# Side-chain substitutions in a nanobody modelled against a SpoVG family protein

The target is a SpoVG family protein from an unclassified Hydrogenobaculum, and the sequence used may represent one domain of it. The binder is a 125-residue nanobody (VHH). Every structure and every effect on binding described here comes from computation, with no experimental measurement.

Target sequence: MNVYIEKFYSFEVDYRNYRVLGYVDVKLENAVRLKYIKVLQNKLDNSVFLQMPTCKDSKKPFFELLDQNITEYIKQNVLKMLSENL

Starting nanobody: QVQLVESGGGVVQTGDSLMLSCTVSGHIDGVSIMGWFRQTPRKQREFVAAIRRFLPYTIYGNSVKGRFTVSRDNAKNMVYLRMNSLKPEDTAVYFCAVKKSGTSPFRDPSGVDYWGQGTQVTVSS

A model of the two together, with the target as the first chain:
């Protein structure tokens, strides 16, 4: 599957149980654009994880990435961008 | 608004070490990069060092790499600059700086959203 990182929006907030690092937009197979994927950090081990946009009332995601290789690819590329774009 | 207050400047001898501190306060949500610039009279502000707020990624200006270390304490909302092996050329006003958002790189002064008032460092021969 062809995954392209279109934009990372840096916006860093410290919450009680986690941190927000920002938001990422991706394009899949040059056909589907997924917007506003939240990039988060666990405060216990500093590991990075993704959260898909959620329904306000139910807190359930509007969509899910079923292939964890895509999830890992997005995470690694966002971290690379954050290390290079100072 | 974000407020930045530097401290730790002073007069030292060539070869000495000095540590600068900056307290970051106010509405700090969105602050993503913190760091230091310096300025001598009649010159533009020179990038010194930067660190990401929540990741251990740092970058240094070429003239200070290997001698200076930027760090932070997020629990205290502080950013630090440890300056070792100081030279007369390091004499300057040092400014704390932060970036909340935007597309300009932090290393360019135009990428900075908030500045401190500066602290003087003077390195004598």
């Amino acid at each position: 599957m062809n995954v392209y990182i279109e934009k990372f929006y840096s916006f860093e907030v410290d919450y009680r149980n986690y941190r927000v690092l920002g938001y990422v937009d991706v394009k899949l197979e040059n056909a589907v654009r997924l917007k506003y994927i939240k990039v988060l950090q666990n405060k216990l081990d500093n590991s990075v994880f993704l959260q898909m946009p959620t329904c306000k009332d139910s807190k359930k995601p509007f969509f899910e990435l079923l292939d964890q290789n895509i999830t890992e690819y997005i995470k690694q590329n966002v971290l690379k961008m954050l290390s290079e774009n100072l | 608004q974000v407020q930045l207050v530097e401290s730790g400047g002073g007069v030292v001898q060539t070869g000495d070490s000095l540590m600068l501190s900056c307290t970051v306060s106010g509405h700090i949500d969105g602050v993503s990069i913190m760091g230091w610039f310096r300025q001598t009279p009649r010159k533009q502000r020179e990038f010194v060092a930067a660190i990401r707020r929540f990741l251990p990624y740092t970058i240094y200006g070429n003239s200070v790499k290997g001698r200076f270390t930027v760090s932070r304490d997020n629990a205290k909302n502080m950013v630090y600059l440890r300056m070792n092996s100081l030279k007369p050329e390091d004499t300057a006003v040092y400014f704390c700086a932060v970036k909340k958002s935007g597309t300009s790189p932090f290393r360019d002064p135009s990428g900075v959203d908030y500045w401190g008032q500066g602290t003087q460092v003077t390195v004598s021969s």

Residues are numbered sequentially along each chain, not by an antibody scheme. The target site combines strand residues (F8, S10 to D14, R19 to L21 and Q41), helical residues (L79 and M81 to E84) and the terminal loop residues N85 and L86. Initially, the nanobody's CDR1 lies beside target E12, V13 and L86, while CDR2 spans strands and helix. Each mutant is compared with the parent sequence, meaning the best design so far.

## 1. G30I, V31F and F54Y

Together, G30I, V31F and F54Y are predicted to make the binder far less potent than the parent sequence, which is retained. In the parent's CDR1, G30 forms a backbone hydrogen bond with target E12, and V31 grazes the same residue. In CDR2, F54 rests against target E12, V13, D14, R19 and L21, and its backbone bonds to Q41. The mutant cannot be placed reliably on the target. Added bulk may crowd this region, but no single substitution can be blamed.

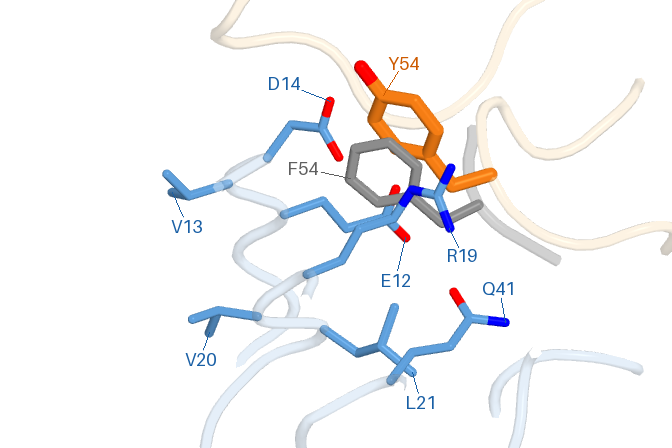
F54Y with target E12 to D14, R19 to L21 and Q41, showing the old side chain in gray, the new in orange and target residues in blue. These views use one predicted model apiece and draw its polar contacts as dashes; some don't hold up in repeat predictions, and the text doesn't count them.

## 2. F106L

Between the parent sequence and the F106L mutant, the better predicted binder is the mutant, which becomes the new parent. This CDR3 position only brushes target L86, whether it carries an aromatic ring or the smaller leucine. Elsewhere, binder R52 loses its hydrogen bond to target S10. These contacts do not explain the gain.

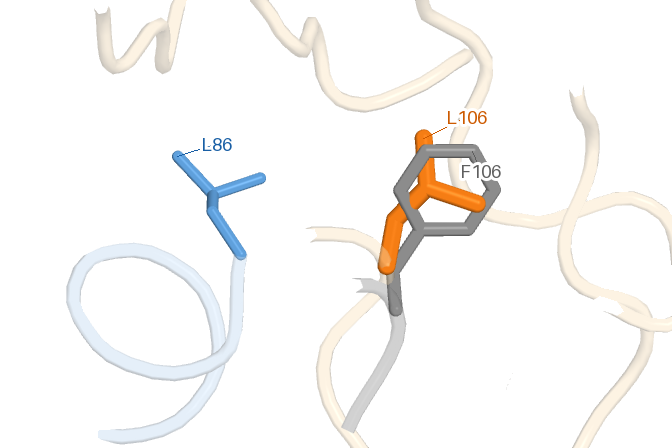
F106L beside target L86.

## 3. S101V

After S101V, the binder is expected to hold the target more loosely than the parent sequence does, so serine stays. In CDR3, S101 lightly touches target S10 and F11, whereas valine grazes only S10. A small polar residue may suit this strand edge better than a branched hydrophobic one, although such faint contacts are weak evidence.

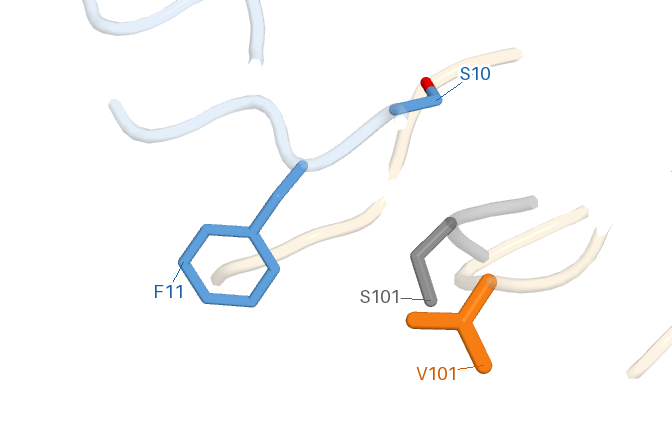
S101V with target S10 and F11.

## 4. G30A

G30A lowers the binder's predicted potency relative to the parent sequence and is not kept. The CDR1 backbone hydrogen bond to target E12 gives way to a marginal contact. Binder D29 also leaves target V13, and binder R53 loses its bond to the E12 backbone. Glycine probably permits a close approach or backbone conformation that even a methyl group disturbs, consistent with the mutant containing G30I.

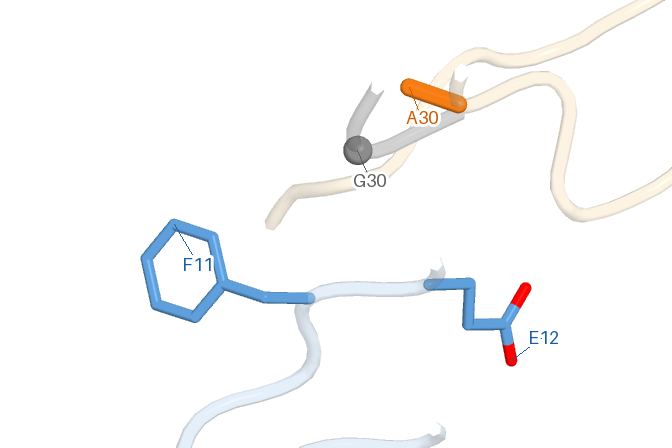
G30A with target F11 and E12.

## 5. F54Q

Of the parent sequence and the F54Q mutant, the parent is by far the better computed binder and is retained. Glutamine hydrogen-bonds to target R19, stays against R19 and L21, and keeps the backbone bond to Q41, but gives up the ring's contacts with E12, V13 and D14. Binder R52 gains contact with target L86 while losing its salt bridge to E12, and the D29–V13 and R53–E12 links from binder to target also disappear. A new polar bond apparently cannot replace a broad, flat ring across these strands.

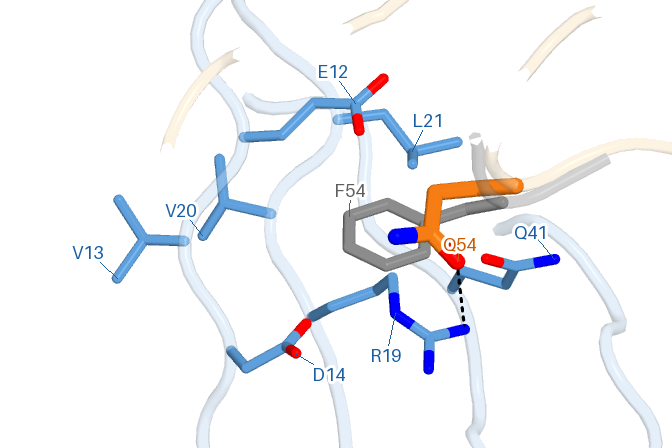
F54Q with target E12 to D14, R19 to L21 and Q41.

## 6. R52S, I59L and R107H

With R52S, I59L and R107H, the modelled hold on the target is much looser, and the parent sequence stands. In the parent's CDR2, R52 forms a salt bridge with target E12, lies against L82, and hydrogen-bonds to the backbones of L82 and N85. Binder I59 (CDR2) and R107 (CDR3) both contact target L86. No dependable bound arrangement emerges for the mutant. Serine lacks the charge and reach to link strand and helix, a plausible cause that cannot be separated from the other substitutions.

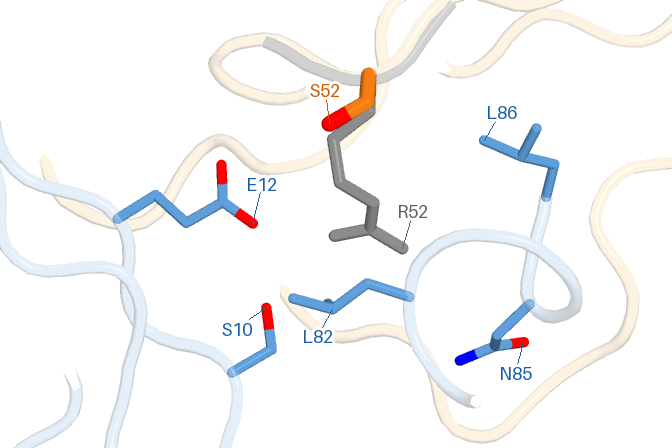
R52S, with the mutant laid onto the earlier design's pose, beside target S10, E12, L82, N85 and L86.

## 7. F54V

F54V is predicted to leave the binder far less potent than the parent sequence and is discarded. Of the target residues met by phenylalanine, valine retains only R19, and the backbone bond to Q41 is lost. Binder D29 and L55 also separate from target V13 and L79, respectively. Taken with F54Q, this suggests that the position needs the ring's size and shape, and that hydrophobicity alone is insufficient.

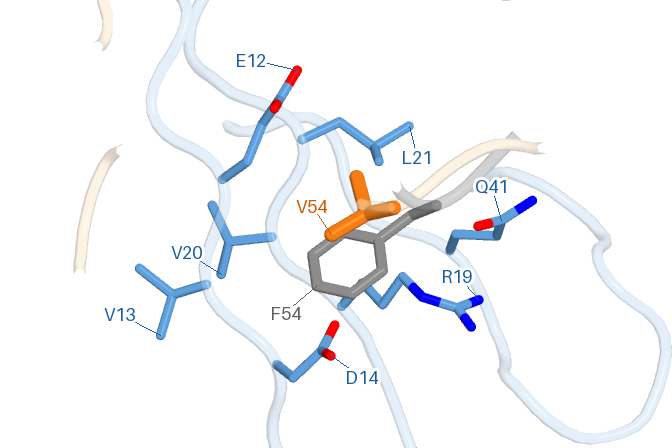
F54V with target E12 to D14, R19 to L21 and Q41.

## 8. G30K, I33M and Y57T

When the mutant carrying G30K, I33M and Y57T is set against the parent sequence, the prediction strongly favors the parent, which remains. There, G30 bonds to the target E12 backbone, I33 in CDR1 meets target L86, and Y57 in CDR2 covers helical L82 and S83. The mutant's position on the target is too uncertain to assign contacts. Lysine may disrupt the close approach at position 30, and threonine would cover less helix, but their effects are not isolated.

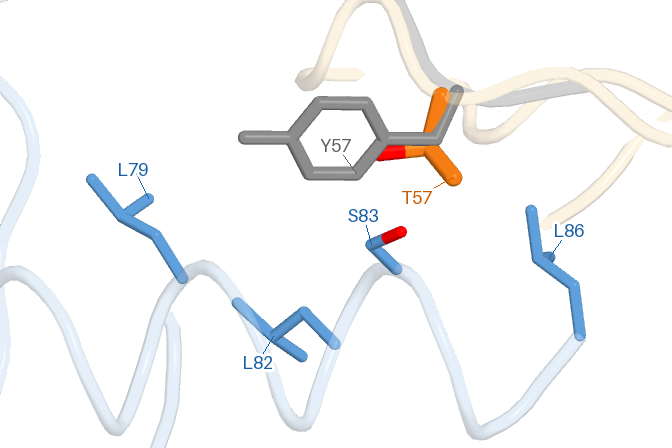
Y57T with target L79, L82, S83 and L86.

## 9. S32G, I33L and T103L

After S32G, I33L and T103L, the binder is expected to grip the target more tightly than the parent sequence does, and all three are carried forward. In CDR1, glycine only skims target E12, where serine made fuller contact, and L33 preserves the contact with target L86. In CDR3, T103 scarcely reached target N85, whereas leucine settles against F8, M81 and N85. Binder Y57 also gains contact with target L86. Leucine is chemically suited to the nonpolar F8 and M81, but the gain can be credited only to the combination.

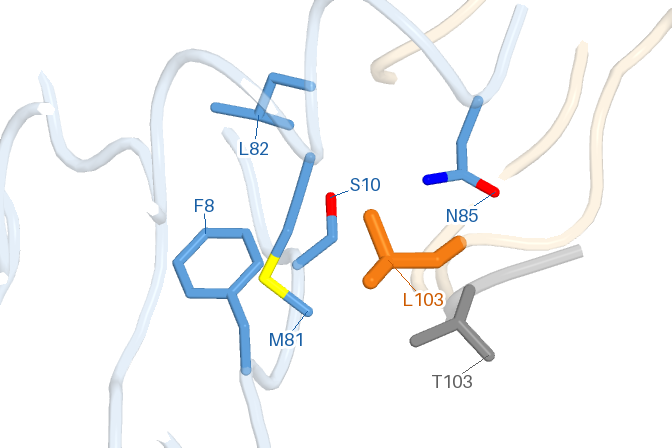
T103L with target F8, S10, M81, L82 and N85.

## 10. R52K, S101K and P105S

R52K, S101K and P105S together sharply reduce predicted potency, leaving the parent sequence in place. K52 keeps the salt bridge to target E12 and lies against L82 and L86, but lacks arginine's bonds to the L82 and N85 backbones. K101 grazes target S10 and no longer F11. In CDR3, S105 exchanges proline's nonpolar contact with target L86 for a hydrogen bond to its backbone. Preserving the charge at position 52 is thus not enough in this combination. Arginine's branched hydrogen-bonding group may matter, as may proline's rigidity.

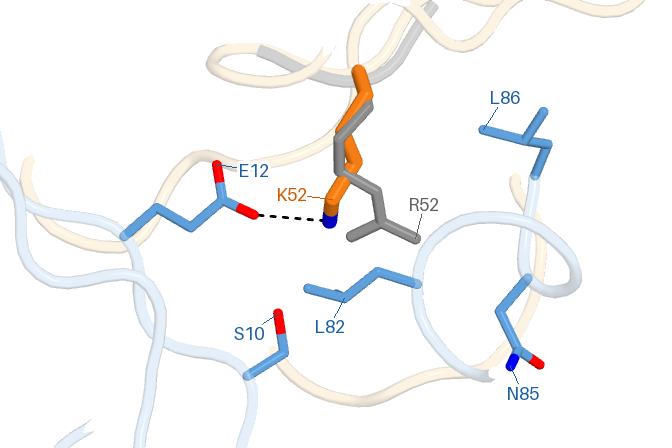
R52K with target S10, E12, L82, N85 and L86.

## 11. R52K, G102P and P105K

Compared with the mutant bearing R52K, G102P and P105K, the parent sequence is much the better modelled binder and is kept. The substitutions affect R52's link between target E12 and the helix, the backbone hydrogen bond from G102 in CDR3 to target S10, and P105's contact with target L86. No trustworthy complex is obtained. Proline restricts the backbone and has no amide hydrogen to donate, which could impair pairing with the strand, though either lysine may also contribute.

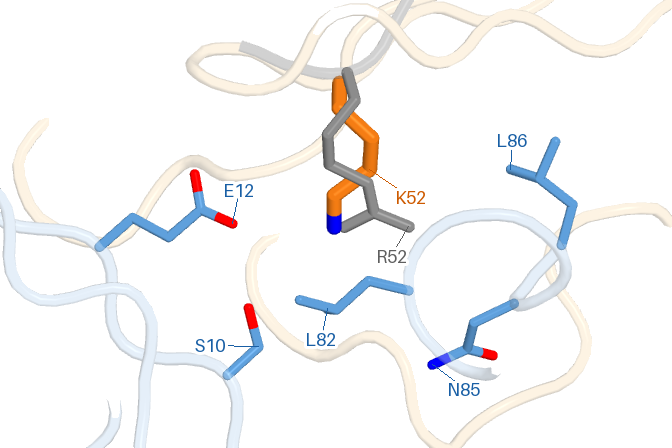
R52K with target S10, E12, L82, N85 and L86.

## 12. G32D

After G32D, the computed hold on the target is far looser than that of the parent sequence, so glycine remains. Whereas glycine skims target E12, aspartate contacts and hydrogen-bonds to S10, and the nanobody shifts. Binder R52, L55 and L103 gain contacts with target L86, L21 and K7, respectively. However, the G30 backbone bond and R52 salt bridge to target E12 are lost, along with D29's contact with target V13. Since serine and glycine are both accommodated here, a negative charge near E12 is a likely cause.

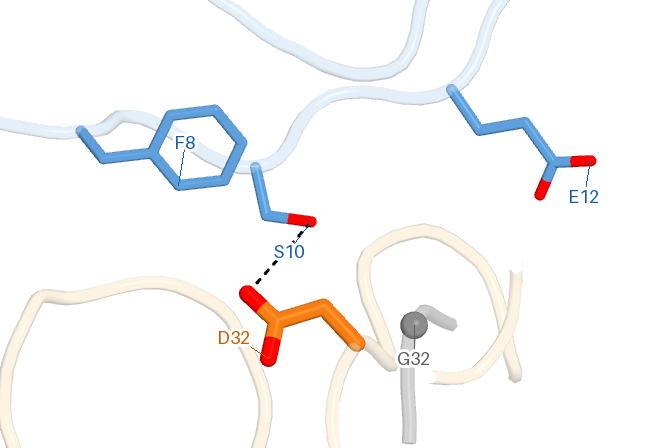
G32D with target F8, S10 and E12.

## 13. G102Y

G102Y is predicted to make the binder less potent than the parent sequence and is not adopted. The backbone hydrogen bond to target S10 disappears, and tyrosine finds no lasting contact of its own. Neighboring binder L103 also loses target F8 and N85. A bulky residue probably distorts this part of CDR3, and the mutant containing G102P is likewise consistent with a preference for glycine.

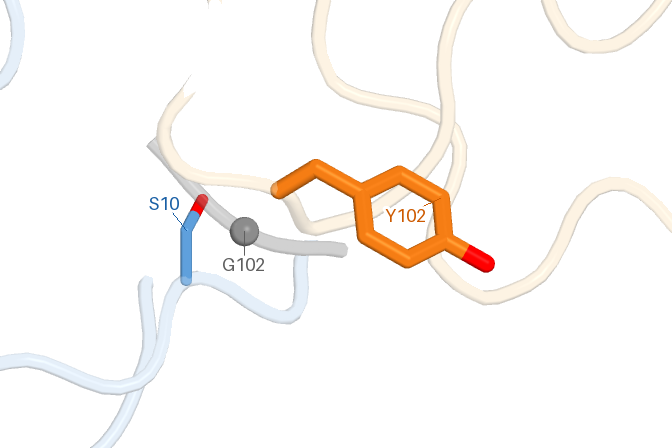
G102Y beside target S10.

## 14. F54A, L55F and R107M

Between the parent sequence and the mutant with F54A, L55F and R107M, the parent is the far stronger predicted binder and is retained. Alanine removes the ring spanning the target strands, phenylalanine enlarges the CDR2 residue that meets helical L79 and L82, and methionine replaces an arginine now only brushing target E84 and L86. The mutant has no reliable placement. The earlier single substitutions at F54 make loss of the ring a likely contributor, leaving the other effects unresolved.

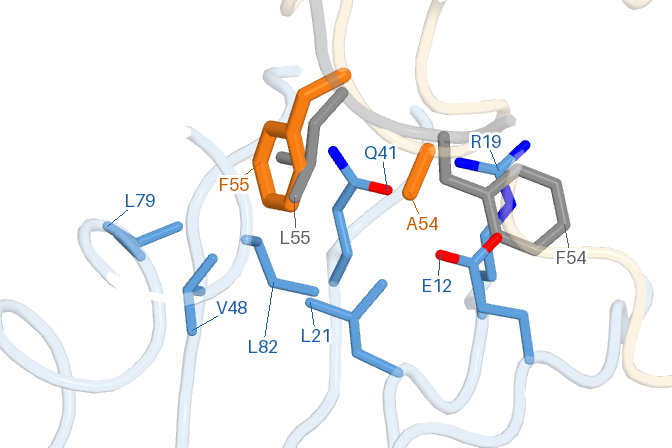
F54A and L55F with target E12, R19, L21, Q41, V48, L79 and L82.

## 15. V31G

With V31G, the binder is expected to hold the target much more loosely, and the parent sequence is unchanged. Valine makes only glancing contact with target E12, yet without it no credible bound position is found. Direct contacts do not account for this. V31 may support the shape of CDR1, which would also fit the result for the mutant containing V31F.

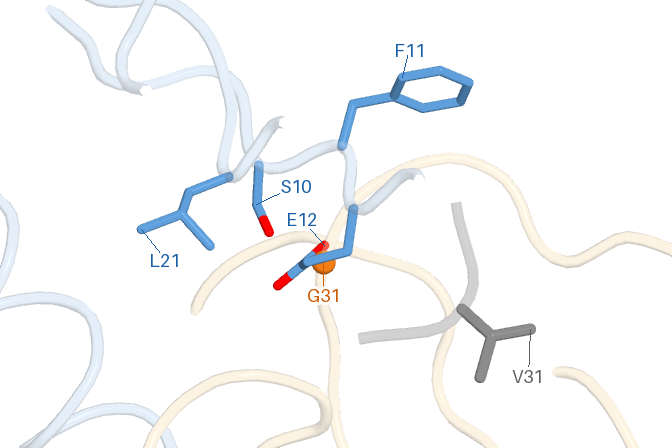
V31G, with the mutant laid onto the earlier design's pose, beside target S10, F11, E12 and L21.

## 16. L103V

L103V leaves predicted potency about equal to that of the parent sequence, and leucine is kept. The shorter valine merely brushes target F8 and N85 and no longer reaches M81, while binder G102 loses its backbone bond to target S10. The contacts do not explain the unchanged outcome. It suggests that neither leucine's fuller contact nor that bond is essential, and cautions against crediting T103L alone for the earlier gain.

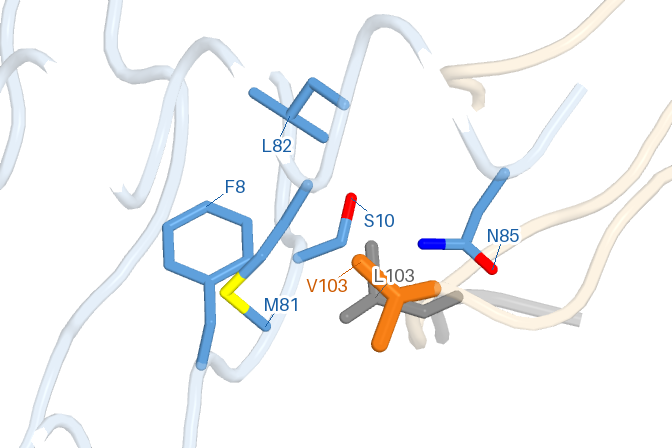
L103V with target F8, S10, M81, L82 and N85.

## The final design and the preferences of the site

The best design is mutant 9, which differs from the starting nanobody by S32G, I33L, T103L and F106L. It is predicted to bind far better than the start, and its interface is modelled with confidence.

Final nanobody: QVQLVESGGGVVQTGDSLMLSCTVSGHIDGVGLMGWFRQTPRKQREFVAAIRRFLPYTIYGNSVKGRFTVSRDNAKNMVYLRMNSLKPEDTAVYFCAVKKSGLSPLRDPSGVDYWGQGTQVTVSS

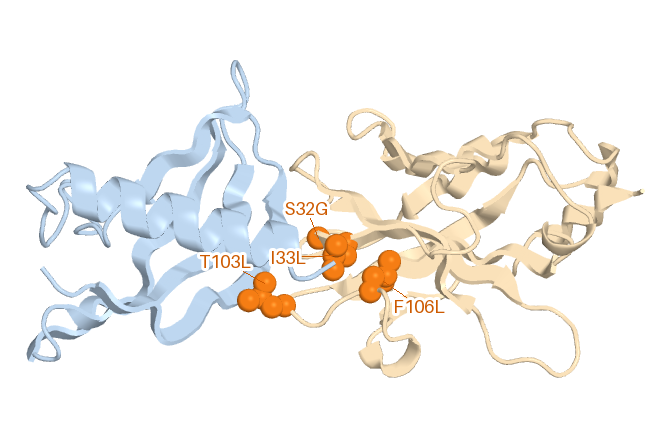
The whole final complex, with the target in pale blue, the binder in pale orange and side chains that differ from the start as orange spheres.

The predictions favor a binder that engages the target's strands and helix together. They support phenylalanine at binder position 54, lying across target E12 to D14, R19 and L21, and glycine at 30, bonding to the E12 backbone. Arginine at 52 also appears favored for linking target E12 to L82 and N85, although it is never substituted alone. Valine at 31, serine at 101 and glycine at 102 are each preferred to the replacements tried.

Around the target's helix and terminal L86, the favored design presents largely nonpolar surfaces through binder L33, L55, Y57, I59 and P105, whose individual importance is untested. Position 103 accepts leucine or valine, and leucine is preferred to phenylalanine at 106. The predictions argue against side chains at 30, bulk at 102, removal of the side chain at 31, an acidic residue at 32, and exchanging the ring at 54 for a smaller or polar group, even one that forms a new hydrogen bond.